# A minibinder against a *Corynebacterium* cupin domain protein

The binder covered a patch of strands and flanking loops on a cupin type-2 domain-containing protein from *Corynebacterium*, together with part of that target's long N-terminal segment. This surface mixed hydrophobic side chains with arginines and histidines.

Target sequence: MGRNSRPPGGGRCTPRPPCLGLRWEVTNPDQRSEETEDMNTDIPGLSVVELPDTVATPDPGRTLPATRRILKAEGVDLISFTFSPGQVLGEHHTAHPVTIQCLDGEIDLVLADTTVRLRQGTLLHLEAGITHHVQATPEATEPATILVSLLTGHREVK

Starting minibinder, 93 residues: GFDYENGYPLFADLKRDGKEYLHQIEIAELDKGNYRVLIQINIYDEKSKKLKSIEKEVIVSKKEIYKIKKKYEKEFDMDLFAAEIVDRYVDLN

The two are predicted to dock like this:
Amino acid sequence: MGRNSRPPGGGRCTPRPPCLGLRWEVTNPDQRSEETEDMNTDIPGLSVVELPDTVATPDPGRTLPATRRILKAEGVDLISFTFSPGQVLGEHHTAHPVTIQCLDGEIDLVLADTTVRLRQGTLLHLEAGITHHVQATPEATEPATILVSLLTGHREVK
Amino acid sequence: GFDYENGYPLFADLKRDGKEYLHQIEIAELDKGNYRVLIQINIYDEKSKKLKSIEKEVIVSKKEIYKIKKKYEKEFDMDLFAAEIVDRYVDLN
């Protein structure tokens, strides 16, 4: 009796140098990262960010929200999301607790059994492991922006 | 290192082949030699207008993660680092 199935093999998805046209394109590739957003001071251990100037600019032609990493610091990462009408950040959860603050407009945070509407100035805390999605409100006619704080913690180093 | 109490987050906003991708990766210590890596991806297909979410959790040796990170030792590129982790551990096709 013959067996024609190939065994599964490690390395089937080994990285190759990307072919042109098949490689990843970074959305909004100007300043994507942790550099320079806090350059308005030279005080050690202090980072200052002017949020109105740094949050993600609306990108209404897509379903996913516009994103911008604001700050990567000890104990916290800050990411902004700007939701144009109709945009959705699909279901996910995190291994770390988060805060979500609505900076402008209104946003719906959808949990298993309920929806929490965030208005400008609303801040919530979500424990690790809780599945949620975030979306523009059904009534939205303008973009809305949230700031997400990922509470990473820091292990003491002796 | 990636030794944060609540995990080390990576977040990438990417495009490929008419699709939009948000990669959300969290790297957390499992034991002395391994990380637990949570991979969550939101995928939007511009043509079909469908939104899809993928979740996968893998155990990866710290040595393997640092090998990938070493490609970016000169300048850390979180988007491409996250993309390479996804390429290695998630079949998107």
């Amino acid at each position: 009796m013959g067996r024609n199935s190939r065994p599964p093999g490690g390395g089937r998805c080994t990285p190759r140098p990307p072919c042109l046209g098949l490689r990843w394109e970074v959305t909004n590739p100007d300043q994507r990262s942790e550099e320079t957003e806090d350059m308005n001071t030279d005080i050690p251990g202090l980072s200052v960010v002017e949020l109105p100037d740094t949050v993600a600019t609306p990108d209404p032609g897509r379903t996913l929200p516009a994103t911008r990493r604001i700050l990567k610091a000890e104990g916290v990462d800050l990411i902004s999301f700007t939701f144009s009408p109709g945009q959705v950040l699909g279901e996910h959860h995190t291994a770390h607790p988060v805060t979500i603050q609505c900076l402008d407009g209104e946003i719906d945070l959808v949990l298993a059994d309920t929806t929490v509407r965030l208005r400008q100035g609303t801040l919530l805390h979500l424990e690790a492991g809780i599945t949620h999605h975030v979306q523009a409100t059904p009534e939205a006619t303008e973009p809305a922006t949230i700031l997400v704080s990922l509470l990473t913690g820091h292990r003491e180093v002796k | 290192g990636f030794d944060y109490e609540n995990g080390y987050p990576l977040f990438a906003d990417l495009k490929r082949d008419g699709k939009e991708y948000l990669h959300q990766i969290e790297i957390a210590e499992l034991d002395k030699g391994n990380y637990r890596v949570l991979i969550q991806i939101n995928i939007y297909d511009e043509k079909s207008k469908k939104l899809k979410s993928i979740e996968k959790e893998v155990i990866v040796s710290k040595k393997e993660i640092y090998k990938i990170k070493k490609k970016y030792e000169k300048e850390f590129d979180m988007d491409l680092f996250a993309a390479e982790i996804v390429d290695r551990y998630v079949d998107l096709n």

Every structure and binding effect described here was computed rather than measured. Each step applied substitutions to the parent sequence, meaning the best design up to that point.

## Step 1: Q24F/S53K/D79E

Binder Q24 lay against target H92, S53 grazed target G90 and E91, and D79 touched target V26 while forming salt bridges with R32 and R69. Predicted binding improved, and this variant became the parent sequence.

F24 added target L89, K53 formed a salt bridge with target E91, and E79 kept target V26 and R69 but lost R32. Extra hydrophobic burial and the new charge pair may both have helped.

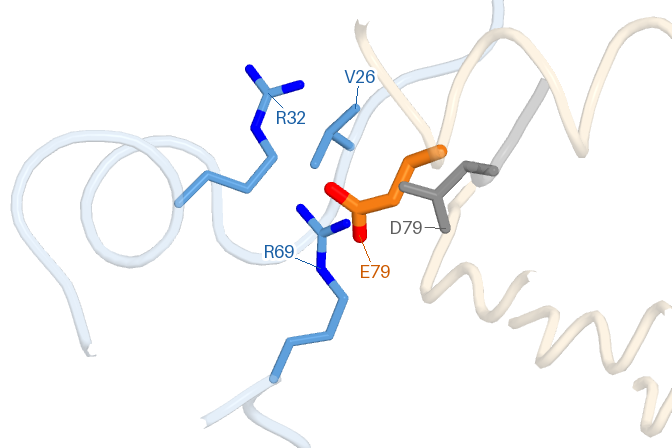
D79E beside target V26, R32 and R69, with the old side chain gray, the new one orange and target residues blue. The close-ups each come from a single predicted structure, whose polar contacts are dashed; a bond that most other predictions lack is treated as absent in the text.

## Step 2: D3Y/L38Q/E79R

Binder D3 grazed target R155, L38 rested on target H93, and E79 paired with target R69. The model made this variant a far looser partner, and it was dropped.

Y3 and Q38 had no stable contacts. R79 reached the backbone of target N28, but the salt bridge was gone. A positive charge among target arginines was plausibly costly.

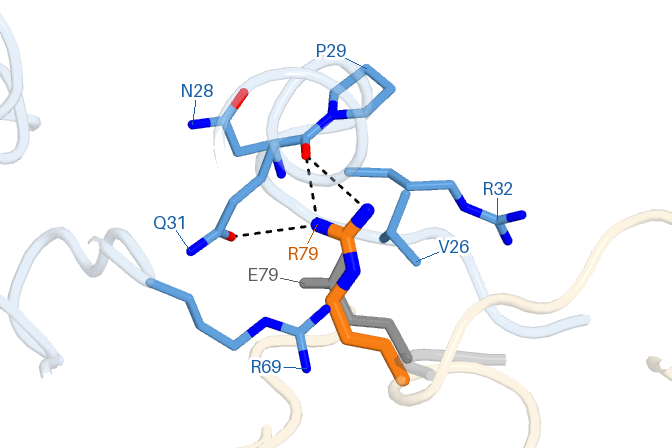
E79R near target V26, N28, R32 and R69.

## Step 3: N6S/Y8L/P9V

Binder N6 touched target A95 and Y8 touched target K72, while P9 lay on target L150 and T152 with its backbone hydrogen-bonded to K72. Modelled binding dropped sharply, so the parent sequence stood.

S6 met target R155, L8 only skimmed target K72, and V9 moved its backbone bond to target R69. Losing proline's rigidity may have disturbed the start of the binder's first strand.

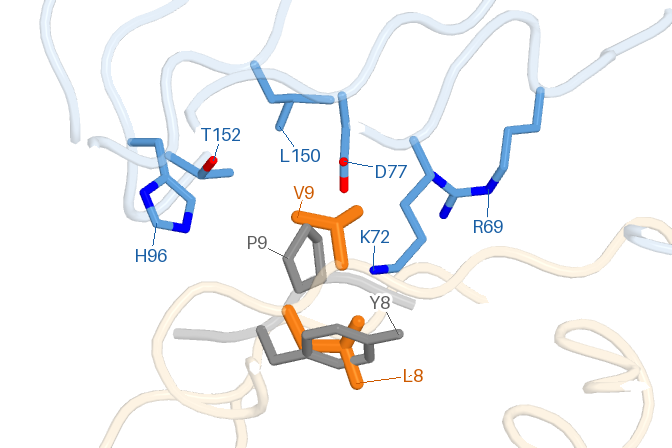
P9V and Y8L with target R69, K72, D77, L150 and T152.

## Step 4: F11V/G33S/V60Q

Binder F11, on the first strand, sat against target T67, R69, I79 and F81, whereas G33 and V60 only brushed target R12. The variant lost much of its predicted affinity and was discarded.

It could not be placed reliably on the target. Valine probably underfilled the phenylalanine's site, although that substitution was not tested alone.

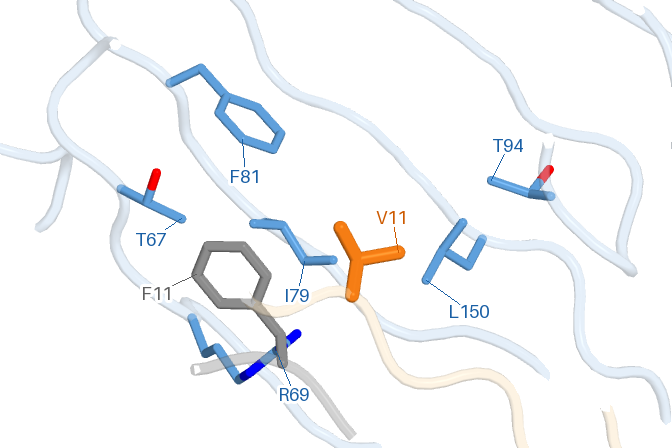
F11V among target T67, R69, I79 and F81.

## Step 5: R16Y/E55Q/R88Q

Binder R16 lay on target L22 and W24, and E55 grazed target H93. Binder R88, in the second helix, touched target P15 and P18 and bonded to the backbone of target R16. Built from the parent sequence, the variant was predicted to be much the weaker binder.

The binder shifted, with Y16 on target R23 and W24 and Q88 disengaged. Either arginine may have been securing the target's N-terminal segment.

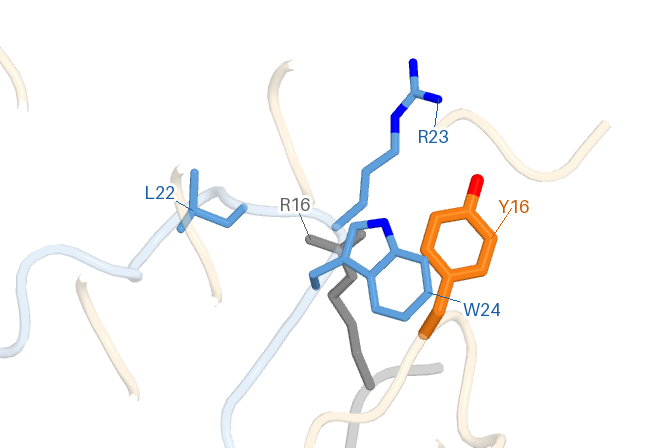
R16Y beside target L22, R23 and W24.

## Step 6: L38Q/Y44S

On the binder's third strand, L38 touched target H93, and Y44 covered target T63 and L64, hydrogen-bonding to T63. Computed binding improved, and both substitutions entered the parent sequence.

Q38 barely reached target H93. S44 kept the hydrogen bond, and binder K49 gained bonds to target G61 and T63, so the smaller side chain perhaps let that loop settle closer. L38Q now seemed an unlikely sole cause of the loss in step 2.

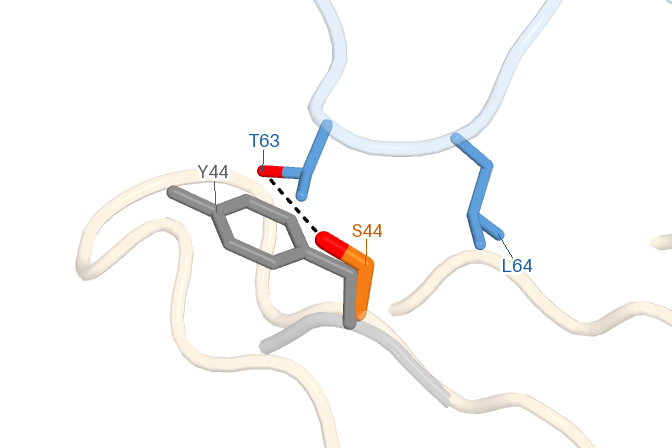
Y44S with target T63 and L64.

## Step 7: E26R/V90I

Binder E26 touched target T94 and bonded to the backbone of A95, while V90 brushed target R16. The model found an essentially unchanged partner, and the parent sequence was retained.

R26 lay on target A95 and H96 without that bond, and I90 stayed marginal. New contacts from binder E5 and N6 may have offset the loss.

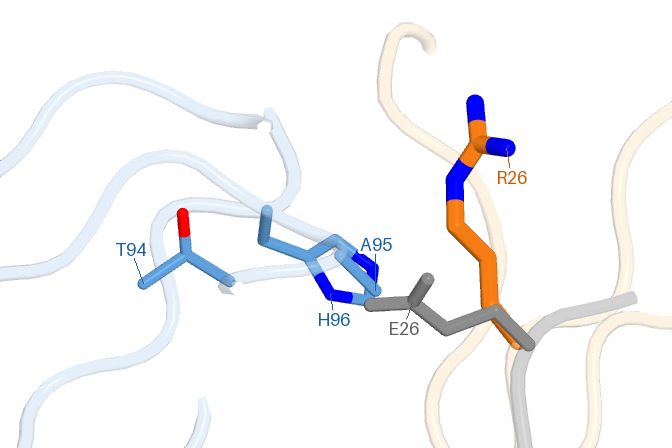
E26R against target T94, A95 and H96.

## Step 8: R16V/E64I/L80I

Binder R16 spanned target L22, R23 and W24. From the helices, E64 touched target P15 and L80 touched target V26. Binding fell steeply in the model, and the variant was set aside.

None of the new side chains held a contact, the binder moved, and its D13 lost hydrogen bonds to target T27. These beta-branched residues probably lacked the reach or shape to hold the N-terminal segment.

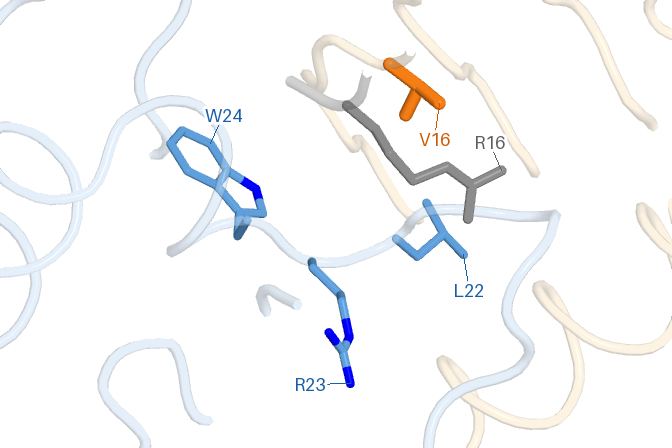
R16V near target L22, R23 and W24.

## Step 9: Y8S/F76E

Binder Y8 leaned on target K72, and F76, in a loop, on target P29 and R32. The variant roughly kept its predicted affinity but was not adopted.

S8 hydrogen-bonded to target K72, while E76 made no lasting contact. Neither aromatic ring appeared essential.

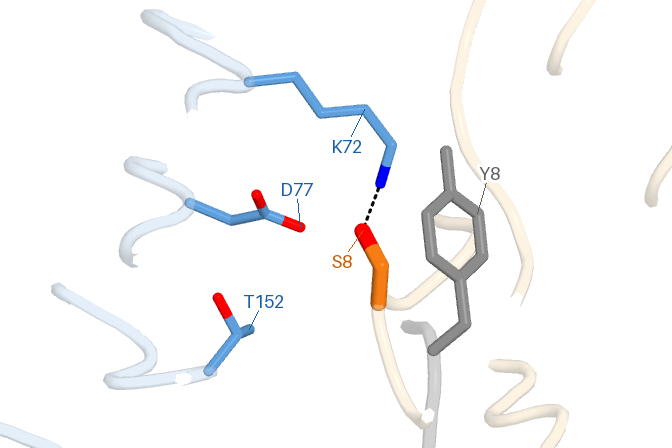
Y8S with target K72, D77 and T152.

## Step 10: S44L/I59R/S61N

Binder S44 hydrogen-bonded to target T63. On the fourth strand, I59 lay along target G11 to C13, and S61 touched target R12. This variant was computed to bind far more weakly than the parent sequence.

L44 lost the hydrogen bond, and binder K49 lost those gained in step 6. R59 kept a backbone bond to target C13 and, like N61, touched target R12. Disruption around target T63 or repulsion between the arginines could have been responsible.

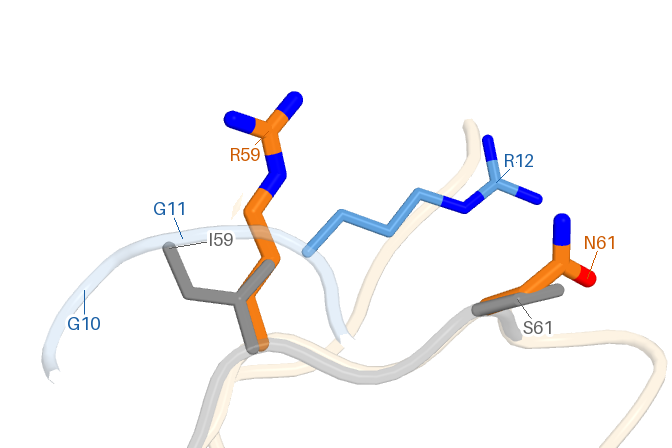
I59R and S61N beside target G10, G11 and R12.

## Step 11: E20A/Q40K/F76Y

Binder E20 touched target R62, and F76 touched target P29 and R32. Binder Q40 lay on target H92 and H93, bonding to the latter's backbone. Predicted binding was severely impaired, and nothing was carried forward.

The binder shifted, leaving K40 with only target H92, A20 with nothing, and Y76 skimming target E35. Lysine's failure to replace the amide's hydrogen bond was a plausible contributor.

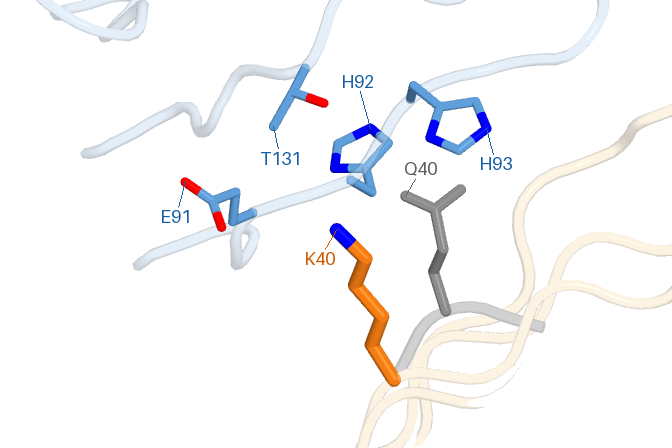
Q40K near target E91, H92 and H93.

## Step 12: E20F/E64D

Binder E20 rested on target R62, and E64 on target P15. With these substitutions the target was expected to have about as tight a partner, so the parent sequence stayed.

F20 and D64 kept the same contacts. A ring can stack against arginine, which suggested that position 20 did not need a negative charge.

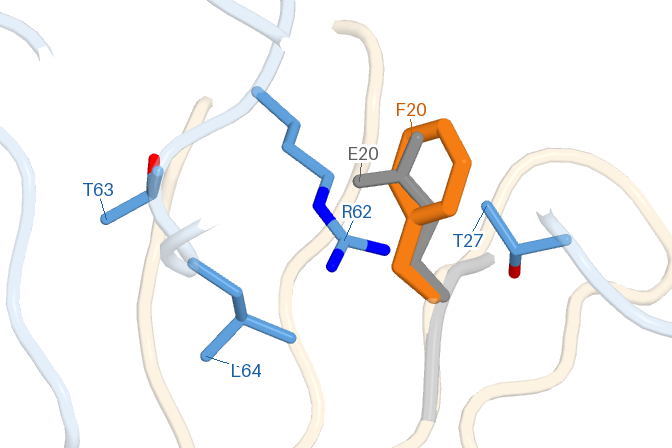
E20F with target R62, T63 and L64.

## Step 13: V58E/E75Y/M78Q

Binder V58 touched target C13, M78 touched target K72, and E75 had no regular partner. Modelled binding dropped heavily, and the variant was rejected.

No dependable complex emerged, so contacts could not explain the loss. Making two hydrophobic positions polar may have harmed the interface or the binder's fold.

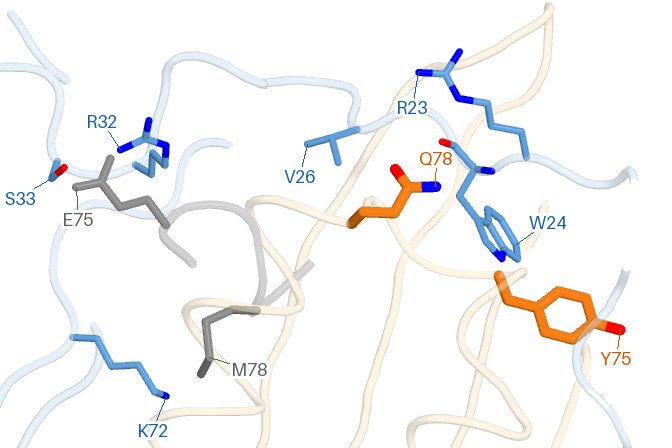
M78Q and E75Y laid onto the parent sequence's pose, with target V26, R32 and K72.

## Step 14: Y21D/E79I

Binder Y21 lay against target W24, while E79 engaged target V26, Q31 and R69. The variant lost a great deal of computed affinity and was not kept.

Its placement was uncertain. Aspartate offered no ring to the tryptophan, and isoleucine could not form a salt bridge. Either might have mattered, the latter in keeping with step 2.

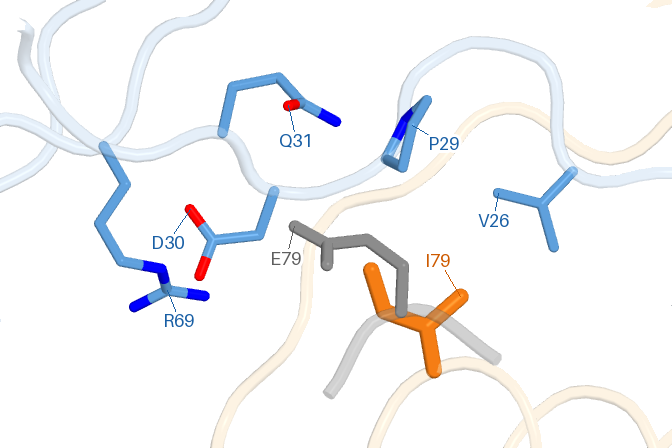
E79I near target V26, Q31 and R69.

## Step 15: D13Y/F76Q

Binder D13 hydrogen-bonded to target T27 and T67 and paired with R62, while F76 covered target P29 and R32. Compared with the parent sequence, this was predicted to be a far weaker binder.

Y13 kept its backbone bonds to target T27 and found new bonds to R62 and L64, but lost the salt bridge and the side-chain bonds to both threonines. Q76 retained target R32. Since step 9 had tolerated losing F76, the missing aspartate was the likelier cause.

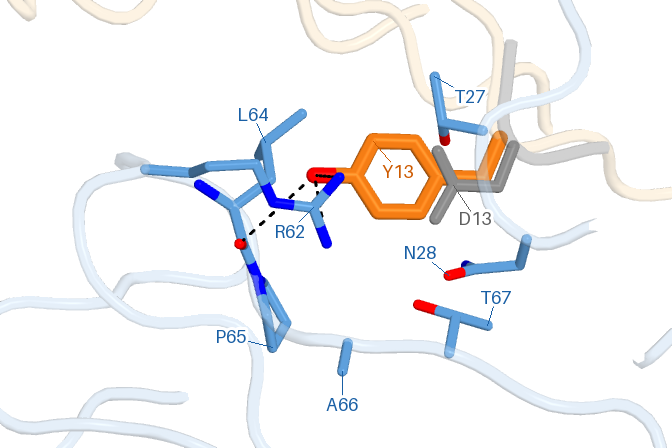
D13Y among target T27, R62, L64 and T67.

## Step 16: Y8N/K15A/R16D

Binder Y8 touched target K72, K15 paired backbones with target E25, and R16 lay across target L22 to W24. Computed binding was greatly impaired, leaving the parent sequence in place.

The model gave no trustworthy arrangement. As in steps 5 and 8, removing the binder's long R16 side chain was a suspect, though never an isolated one.

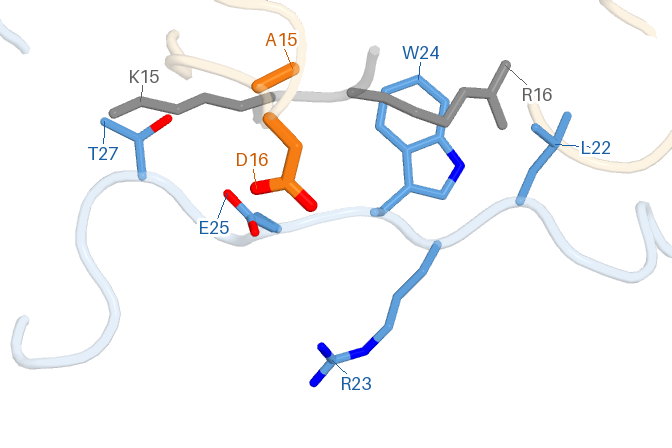
K15A and R16D laid onto the parent sequence's pose, with target L22, R23, W24, E25 and T27.

## Step 17: L22F/L51F/V90I

Binder L22 touched target L64 and T67, L51 touched target V88, and V90 grazed target R16. The model indicated a looser partner, which was not adopted.

F22 reached target I79, F81 and L89, F51 moved to target L64 and G90, and I90 remained peripheral. Binder F11 lost target T67 and F81, and F24 lost target L89, so the ring at position 22 may have crowded its neighbors.

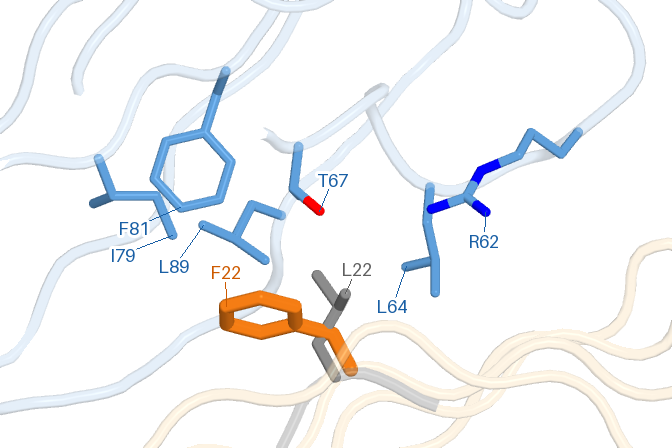
L22F among target T67, I79, F81 and L89.

## What this target wanted from a binder

The best design came from step 6. It carried Q24F/L38Q/Y44S/S53K/D79E and was predicted to bind far better than the start, with a confidently modelled interface.

Final sequence: GFDYENGYPLFADLKRDGKEYLHFIEIAELDKGNYRVQIQINISDEKSKKLKKIEKEVIVSKKEIYKIKKKYEKEFDMELFAAEIVDRYVDLN

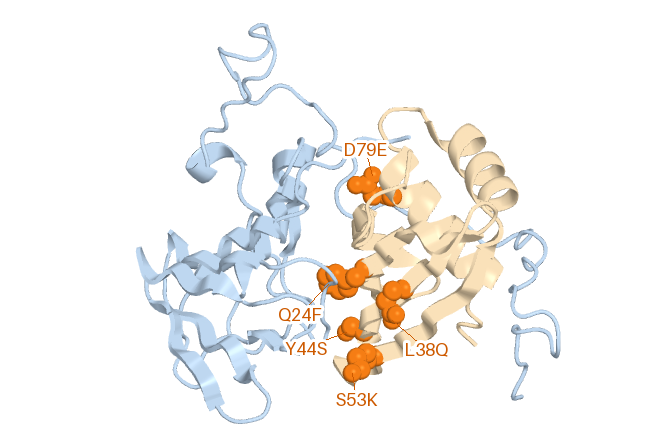
The final complex, with the target pale blue, the binder pale orange and the side chains of Q24F/L38Q/Y44S/S53K/D79E as orange spheres.

The predictions favored a binder that held both the target's strands and its N-terminal segment. Because substitutions always came in groups, each positional preference remained an inference. The binder's first strand appeared to need an aromatic F11 on target I79 and F81, a short acidic D13 between target T27, R62 and T67, and a long R16 beside target W24, which binder Y21 also covered. An acid at binder position 79 facing target R69, the Q40 amide at target H93, and binder R88 near target P15 were likewise favored.

Predicted gains came with binder F24 on target L89, K53 opposite target E91, and a small polar S44 beside target T63. Binder positions 8, 20, 26, 64, 76 and 90 tolerated at least one replacement. The predictions disfavored variants that shrank F11, replaced binder R16, removed the acid at 13 or 79, made V58 and M78 polar, or put rings at 22 and 51.